A tyrosine sits in an exposed loop of this target, and much of a binder's longest loop can gather around it. The target is a DUF1462 domain-containing protein from Brochothrix, and the sequence used here may be only one domain of it.

Target sequence: MKKNVDFFVYGATILCPSCVNMPSSKDTEEWLRAAIGRKFPDQLFSVTYIDIYSPPEDDIHLNMAHQIIEEDLFYPVVVVDNEILTEGQPRLKKVYRYMEDNGYTPVSRKKENVI

The binder is a nanobody, numbered sequentially along its chain.

Starting design: EVQLQASGGGFVQPGGSLRLSCAASGATFSTGNMGWFRQAPGKEREFVSAISTKRQGRHYYADSVKGRFTISRDNSKNTVYLQMNSLRAEDTATYYCAWARGGSLGGDVEYWGQGTQVTVSS

Predicted complex (target, then binder):
Amino acid sequence: MKKNVDFFVYGATILCPSCVNMPSSKDTEEWLRAAIGRKFPDQLFSVTYIDIYSPPEDDIHLNMAHQIIEEDLFYPVVVVDNEILTEGQPRLKKVYRYMEDNGYTPVSRKKENVI
Amino acid sequence: EVQLQASGGGFVQPGGSLRLSCAASGATFSTGNMGWFRQAPGKEREFVSAISTKRQGRHYYADSVKGRFTISRDNSKNTVYLQMNSLRAEDTATYYCAWARGGSLGGDVEYWGQGTQVTVSS
């Protein structure tokens, strides 16, 4: 059975004079969307970035953003079905496992076709 | 100004242990979340571990170090520690202490320390 899976990546953009060149939470959302698309081709899903300091006004996103701030969760925080899947850098194994448990078919082997 | 002083690196054989320390100075630093990242030559800097100052010292580990590394914090000294056990050659890197307001781990780090070298070699 398959349903459309909608991931939300919660984080913040912090301007910092001494920051090292590392992916932001927004960059992580884009990277995650691309990684899922490569692993599960031609199967609908979404990944959406939510700024925890300017969340959408709906109650679900407001409550999650407040929880992340209040509990000092390590963002980026990946949320699906209103539950935290990961906090900190995304763990692709957990994301792929969630997709498979929801009926998505992964690319199961290395391509054995020659180019 | 915000300052992070990392120490405790060195040379160790595979299977050995090291303990890193990072002392934070400045009032803003004492209220933030702290963590460790590492960077091997020619590779991207990667997350290792982090610990929160709120909510019973919540902590987080990269999958590659779970079960081997333990992060802790001594609030009286504004210092975080990384106990590294069962070290492997792939743990060789410069280890950087990081500070962030809130839970930034994925690229939103506000301040970095200068780093301390860890070399695991037979």
């Amino acid at each position: 059975m398959k349903k459309n899976v909608d991931f939300f990546v919660y984080g913040a953009t912090i301007l910092c004079p001494s920051c090292v060149n590392m992916p932001s939470s927004k960059d992580t959302e884009e990277w995650l969307r691309a990684a899922i698309g490569r692993k599960f081709p031609d199967q609908l899903f979404s990944v959406t970035y939510i700024d925890i300091y300017s969340p959408p006004e709906d109650d679900i996103h407001l409550n999650m953003a407040h929880q992340i701030i209040e509990e000092d969760l390590f963002y980026p925080v990946v949320v699906v079905d209103n539950e935290i899947l990961t906090e900190g850098q995304p763990r692709l194994k957990k994301v792929y496992r969630y997709m498979e448990d929801n009926g998505y078919t992964p690319v199961s082997r290395k391509k054995e076709n020659v180019i | 100004e915000v300052q992070l002083q990392a120490s405790g690196g060195g040379f160790v054989q595979p299977g050995g242990s090291l303990r890193l320390s990072c002392a934070a100075s400045g009032a803003t630093f004492s209220t933030g979340n702290m963590g460790w990242f590492r960077q091997a030559p020619g590779k991207e800097r990667e997350f290792v571990s982090a610990i929160s100052t709120k909510r019973q010292g919540r902590h987080y580990y990269a999958d590659s170090v779970k079960g081997r590394f333990t992060i802790s914090r001594d609030n009286s000294k504004n210092t975080v520690y990384l106990q590294m056990n069962s070290l492997r050659a792939e743990d060789t890197a410069t280890y950087y202490c990081a500070w962030a307001r809130g839970g930034s781990l994925g690229g939103d780090v506000e301040y970095w320390g200068q780093g301390t070298q860890v070399t695991v070699s037979s």

The structures and the rankings below are all computed, none measured, so real binding could turn out differently.

The tyrosine is the target's Y75. In the starting model five residues of the binder's CDR3 reach it: R101, G103, S104, L105 and D108, with G103 and L105 pairing backbone to backbone. Next to it, the target's F74 offers a greasy face to L105 and to A50, R58 and Y60. To one side lies an acidic patch, E70, E71 and D72, faced by the CDR2 residues S52, K54 and R55. To the other side, the target's S25 meets D108, while M22 lies under the framework residues F37, R45 and W112. Each variant below changes one binder residue in the best design so far.

The first mutation is S52→K, in CDR2. S52 is small and polar, and it hydrogen-bonds to the target's D72, which K54 also holds through a salt bridge. A lysine here would bring a second positive charge to the same aspartate. The variant is inferior by the score, and the starting design stays in place. The model doesn't place K52 dependably, so its contacts are unknown. One possible reason is size: a long side chain may not fit where a small hydroxyl did.

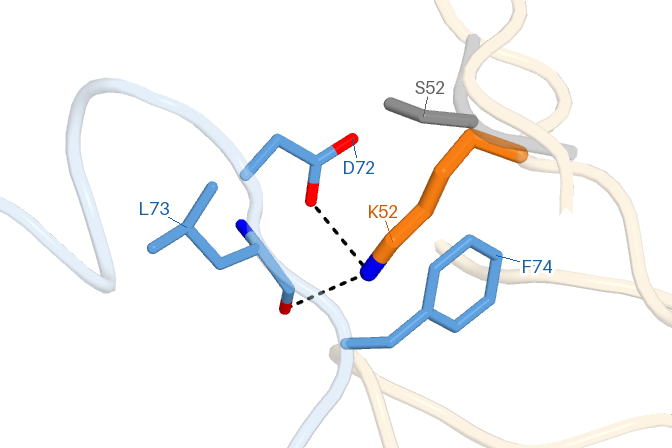
S52→K in CDR2, with the old side chain in gray, the new one in orange and the target's D72, L73 and F74 in blue. Each close-up shows one of several predicted models, with close polar atoms joined by dashes; some don't hold up in repeat predictions, and the text doesn't count them.

Next comes G106→Y, near the tip of CDR3. G106 has no side chain and only grazes the target's P23 and Q89, so a tyrosine would add a large aromatic ring beside a loop. The outcome is a predicted loss, and G106 stays. The position of Y106 is uncertain in the model, but its bulk is a likely problem in a spot that held only a glycine.

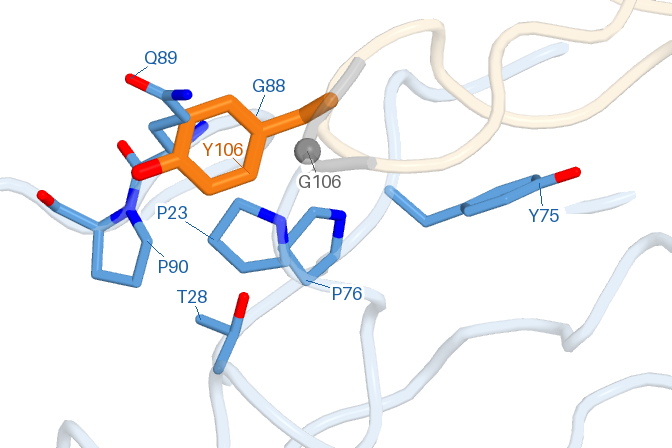
G106→Y, laid onto the earlier design's pose, near the target's P23, Y75, P76 and Q89.

One residue back in CDR3, the mutation L105→V trims a greasy side chain. L105 packs against the target's F74 and G88, and its backbone pairs with that of Y75. Valine is also greasy, but shorter. This variant scores far above the starting design and becomes the best design so far. V105 keeps every one of those contacts and adds packing on the target's Q89, while D63, elsewhere on the binder, no longer packs on R91. The shorter side chain probably fits this surface more closely.

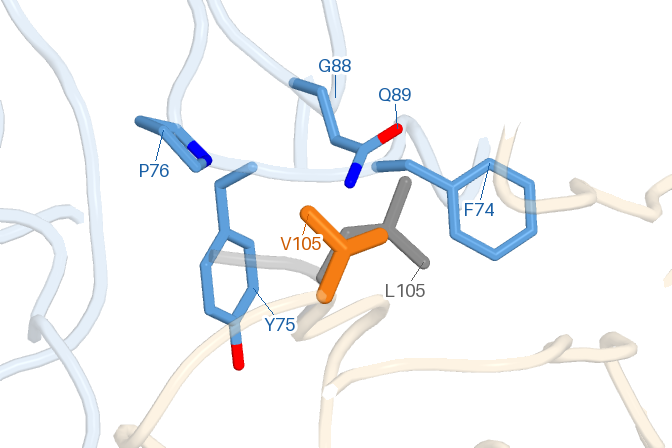
L105→V against the target's F74, Y75, G88 and Q89.

The mutation G103→M puts a long, flexible, greasy side chain where there was none. G103 contributes only its backbone, paired with that of the target's Y75. The score shows a predicted loss, so G103 is kept. The backbone pairing survives, and M103 even packs on the target's D72 and F74. Farther off, W112 gains packing on M22, while Y60 loses its packing on G88. More contact doesn't mean a better score here, perhaps because a side chain crowds this stretch of the loop.

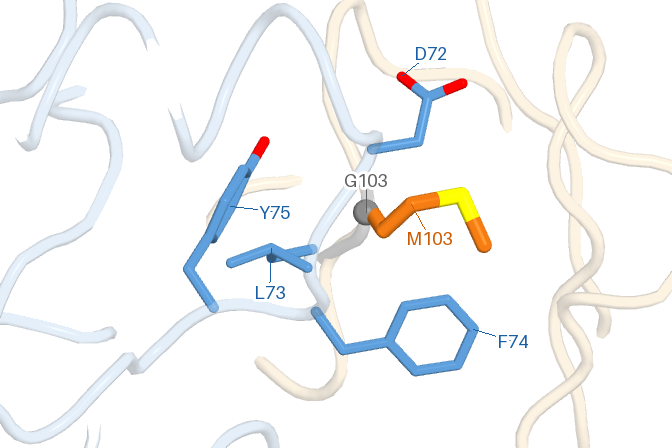
G103→M beside the target's D72, L73, F74 and Y75.

Back in CDR2, K54→R swaps one positive charge for another. K54 packs on the target's D72 and forms a salt bridge with it. The variant ranks level with the best design so far, which is left unchanged. R54 keeps the salt bridge but loses some of the packing. Since both side chains carry the same charge, a similar score is no surprise.

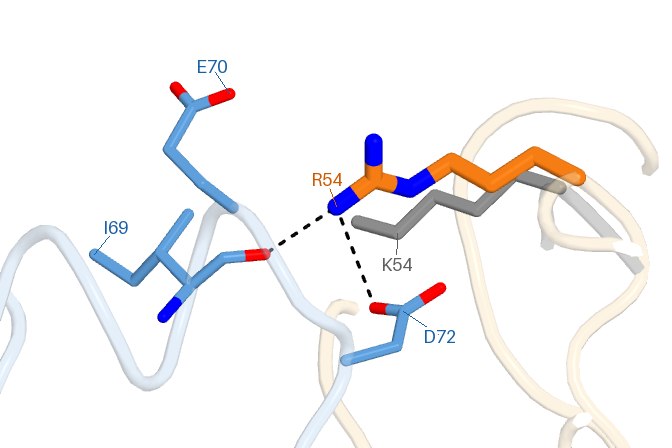
K54→R facing the target's I69, E70 and D72.

Position 103 comes up again with G103→D, which brings a short, negatively charged side chain. As before, the glycine it replaces offers only its backbone to Y75. This time the predicted loss is large, and the mutation is dropped. The model gives no reliable placement for D103. Crowding may again play a part, and a negative charge near the target's D72 would probably make matters worse.

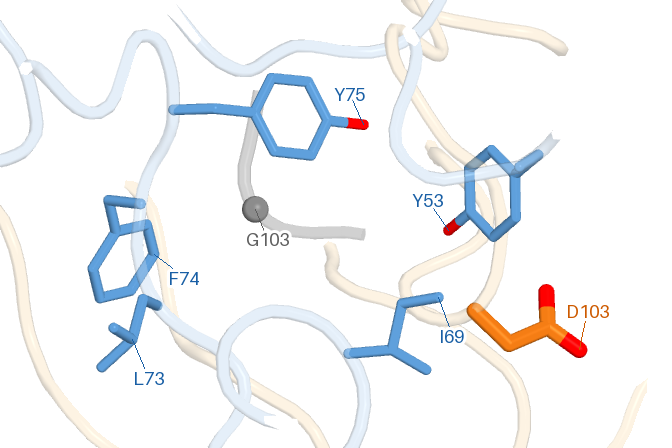
G103→D, laid onto the earlier design's pose, near the target's I69, F74 and Y75.

The mutation R101→F is at the start of CDR3's contact with the target. In the best design so far, R101 packs on the target's Y53. Phenylalanine could in principle stack on that tyrosine, but it gives up the arginine's charge and reach. The variant scores far below the best design so far, and R101 remains. F101 has no trustworthy position in the model, so the loss can't be traced to particular contacts. It does suggest that an aromatic ring is no substitute for the long, charged side chain.

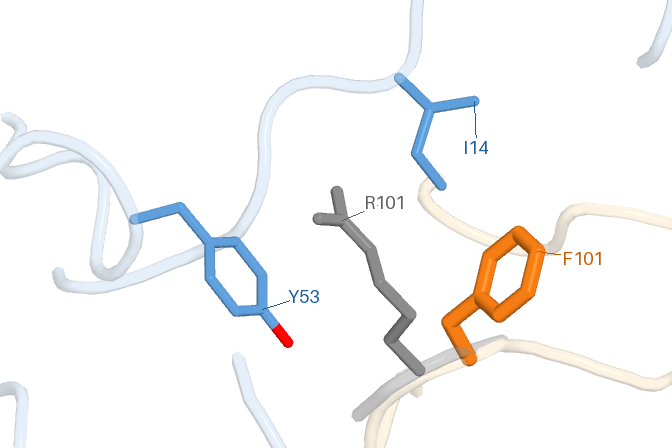
R101→F near the target's I14 and Y53.

R55→H returns to the acidic patch. R55 packs on the target's E71 and D72, and histidine is shorter and mostly uncharged at neutral pH. The result is a predicted loss, and R55 is retained. H55 still packs on both acidic residues and also hydrogen-bonds to the backbone of E70. What it probably lacks is the arginine's full positive charge, which suits a surface this negative.

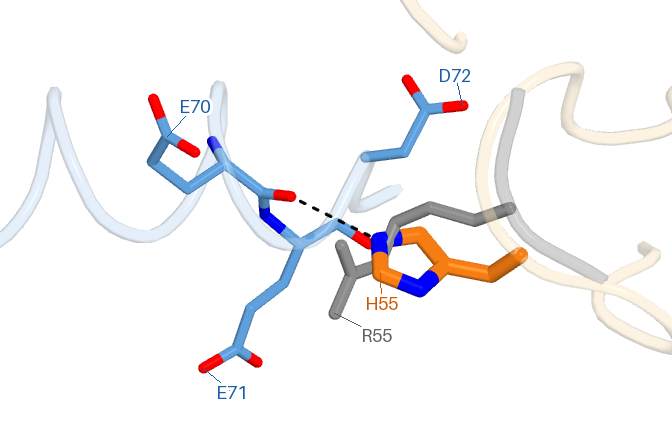
R55→H over the target's E70, E71 and D72.

G106→L tries a greasy side chain at the CDR3 tip, where the glycine just brushes the target's M22 and P23. With such neighbours, leucine looks chemically plausible. The variant is far inferior by the score, so the glycine stays. L106 isn't placed with confidence. Like the tyrosine before it, leucine may simply extend too far for the space.

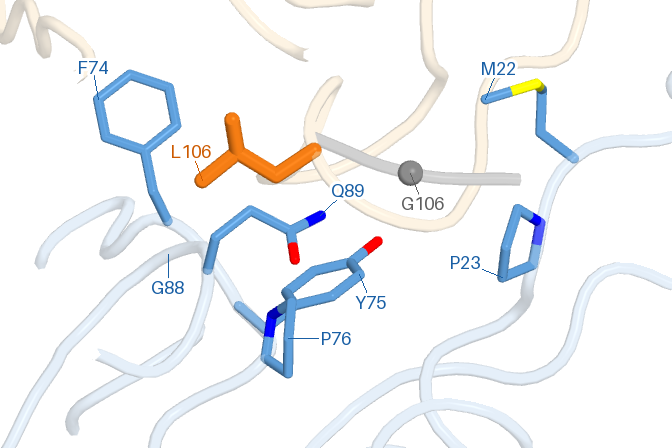
G106→L near the target's M22, P23, Y75 and P76.

The mutation D108→Q exchanges a negatively charged side chain for a neutral, slightly longer one. D108 is among the busiest residues in CDR3: it packs on the target's S24 and Y75 and hydrogen-bonds to S25, to both its side chain and its backbone. The outcome is a large predicted loss, and D108 is kept. The model is unsure where Q108 goes. Glutamine can still form hydrogen bonds, so the missing charge or the extra length may be what hurts.

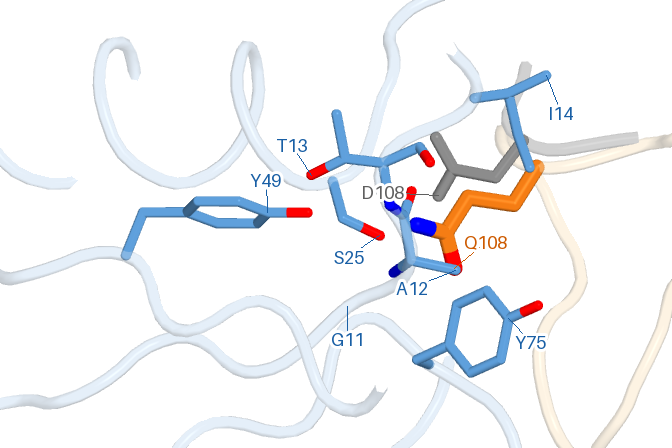
D108→Q, laid onto the earlier design's pose, near the target's A12, I14, S25 and Y75.

In CDR1, N33→S shortens a polar side chain. N33 hydrogen-bonds to the target's D72, the same aspartate that S52 and K54 hold. The variant is superior by the score, a clear predicted gain, and S33 is carried forward in the new best design so far. Yet S33 shows no steady contact with the target in this model. The contacts don't explain the gain.

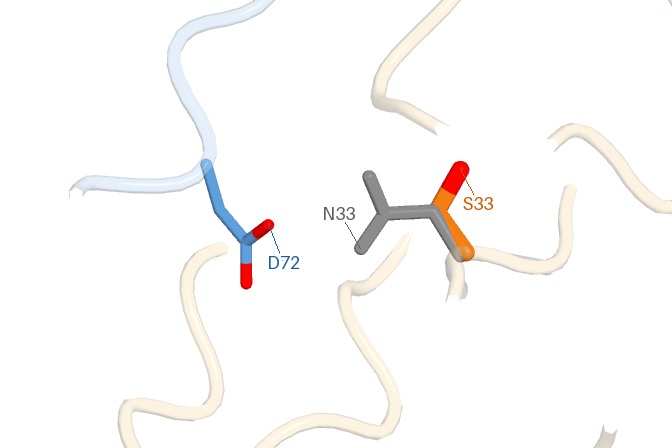
N33→S in CDR1, near the target's D72.

D108→I now tests a greasy side chain against the target's serines. In the current model D108 packs on A12, S24, S25 and Y75, and it keeps both hydrogen bonds to S25. The variant scores far below the best design so far, and the aspartate stays. I108 has no confident placement. Isoleucine can't hydrogen-bond through its side chain, which would leave S25 without its polar partner.

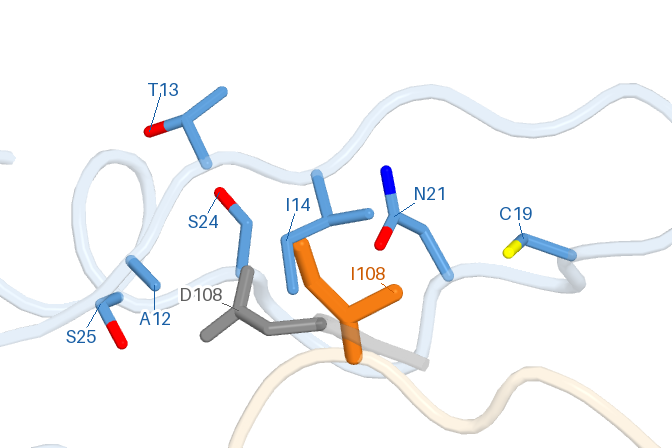
D108→I near the target's A12, I14, S24 and S25.

With R101→H, the arginine gives way to a smaller ring that is mostly neutral. R101 now hydrogen-bonds to the backbone of the target's T13 as well as packing on Y53. The mutation brings a large predicted loss and isn't adopted. H101 is poorly defined in the model. As with phenylalanine, the new side chain lacks the arginine's length and permanent charge, and either could matter.

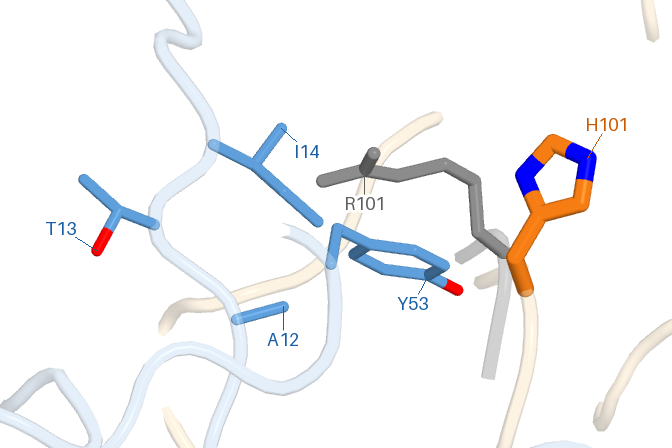
R101→H near the target's A12, T13, I14 and Y53.

S104→H enlarges a small CDR3 residue that packs on the target's Y75. Histidine could offer that tyrosine an aromatic partner. By the score the variant is far inferior, and S104 stays. H104 does still pack on Y75, but D108 loses its packing on A12. The bulkier ring may disturb the loop around it.

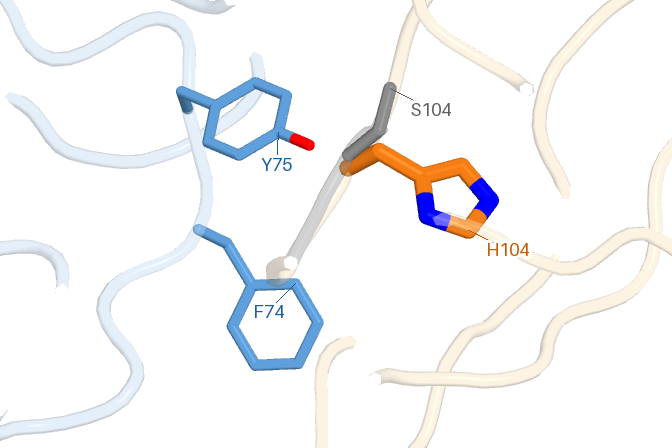
S104→H against the target's F74 and Y75.

V109→T is a subtle change, since the two side chains are similar in size and threonine swaps a methyl for a hydroxyl. V109 makes only slight contact with the target's I14. Even so, the predicted loss is large, and V109 is kept. T109 makes equally slight contact, now with C16. So small a shift doesn't account for so large a drop.

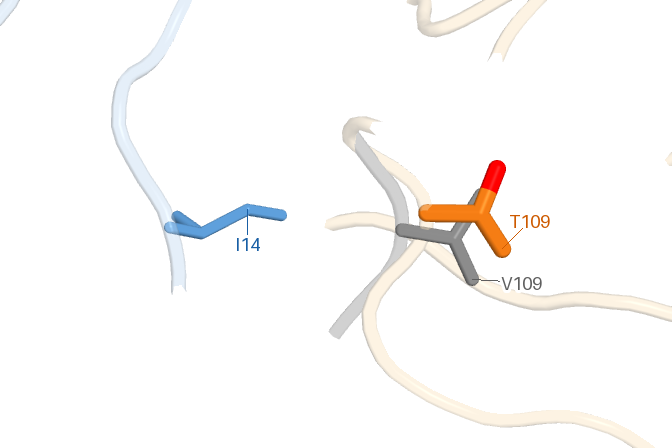
V109→T near the target's I14.

D108→Q is then tried again, now with S33 in place. D108 still packs on A12, S24, S25 and Y75 and makes its two hydrogen bonds to S25. The answer is the same as before: the variant scores far below the best design so far, and D108 remains. Q108 again has no dependable position, and the change in CDR1 hasn't made glutamine any more acceptable.

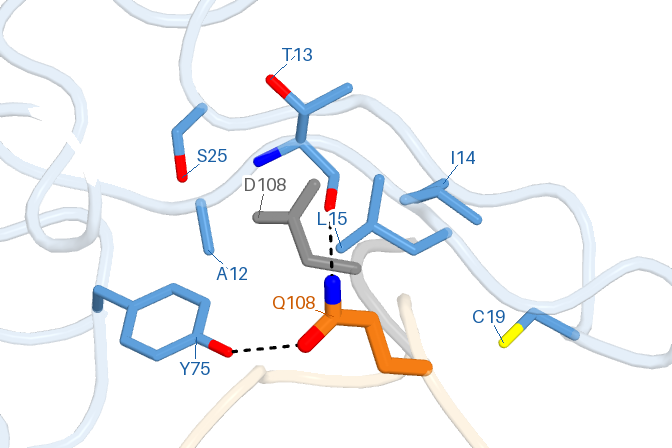
D108→Q in the design carrying S33, near the target's A12, I14, S25 and Y75.

G103→H is the third side chain tried at this glycine, whose backbone still pairs with the target's Y75. A large predicted loss follows, and G103 stays. H103 keeps the backbone pairing and packs on D72 and F74, much as methionine did. Greasy, negative and aromatic side chains all score lower here, which points to a need for no side chain at all.

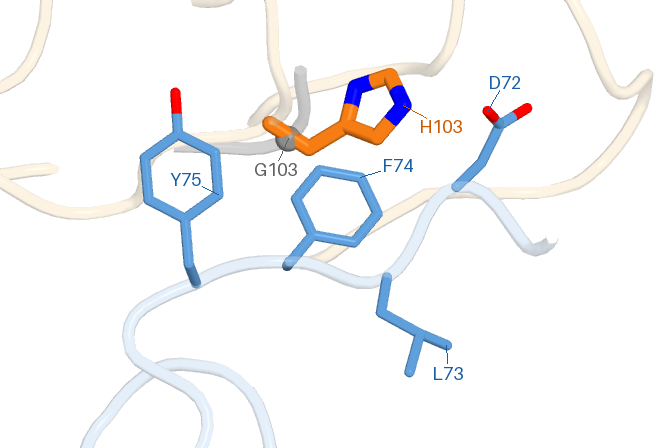
G103→H beside the target's D72, L73, F74 and Y75.

G106→V puts a compact, branched side chain at the CDR3 tip, where the glycine only skims the target's M22, P23 and Y75. The variant scores above the best design so far, a clear predicted gain, and replaces it. V106 packs on S24, S25 and P76, contacts the glycine didn't make. Valine is shorter than leucine and much smaller than tyrosine, so it may fill this space without overreaching.

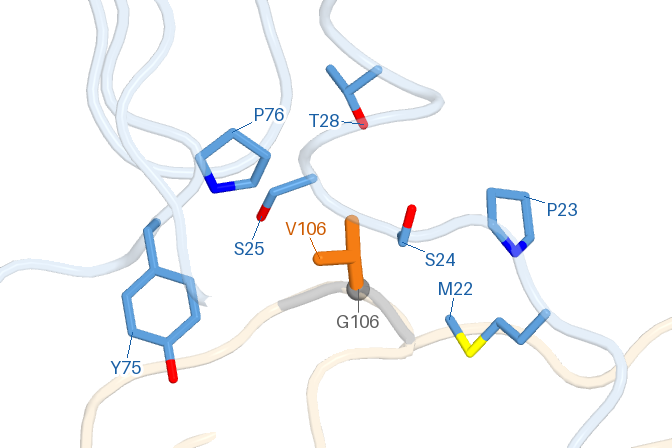
G106→V near the target's P23, S24, S25 and P76.

This is the overall best design, carrying N33→S, L105→V and G106→V, and it ranks far above the starting design.

Final design: EVQLQASGGGFVQPGGSLRLSCAASGATFSTGSMGWFRQAPGKEREFVSAISTKRQGRHYYADSVKGRFTISRDNSKNTVYLQMNSLRAEDTATYYCAWARGGSVVGDVEYWGQGTQVTVSS

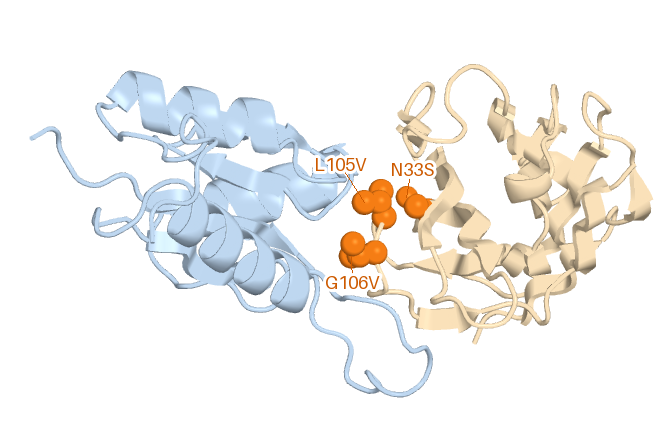
The whole final complex, with the target in pale blue, the binder in pale orange and the mutated side chains as orange spheres.

In the final model, S33 does hydrogen-bond to the target's D72, though that contact was absent when the mutation first scored well, so its benefit remains unexplained.

What the predictions favor is a binder whose CDR3 lies close along F74 and Y75. Position 103 should stay glycine, with its backbone pairing to Y75, since all three side chains tried there score lower. Position 104 seems to want something small, though only histidine tests this. Position 105 suits a short greasy side chain against F74 and G88, and valine does better than leucine. Position 106 has room for valine, while leucine and tyrosine both lose, albeit in slightly different versions of the design. Position 108 calls for aspartate to meet S25, because neither a neutral polar nor a greasy replacement holds up. Position 101 needs arginine near T13 and Y53, not a ring. Valine is best left alone at 109, for reasons the contacts don't reveal.

Against the acidic patch, the predictions favor positive charge at 54, where lysine and arginine do equally well, and arginine at 55. That doesn't make every added charge welcome: lysine at 52 scores lower, so a small serine is the safer choice beside D72. R58 and D63, which form salt bridges with the target's E87 and R91, look useful in the final model but were never varied. The main things to avoid are bulk where CDR3 runs close to the target, and the loss of charge at 55, 101 or 108.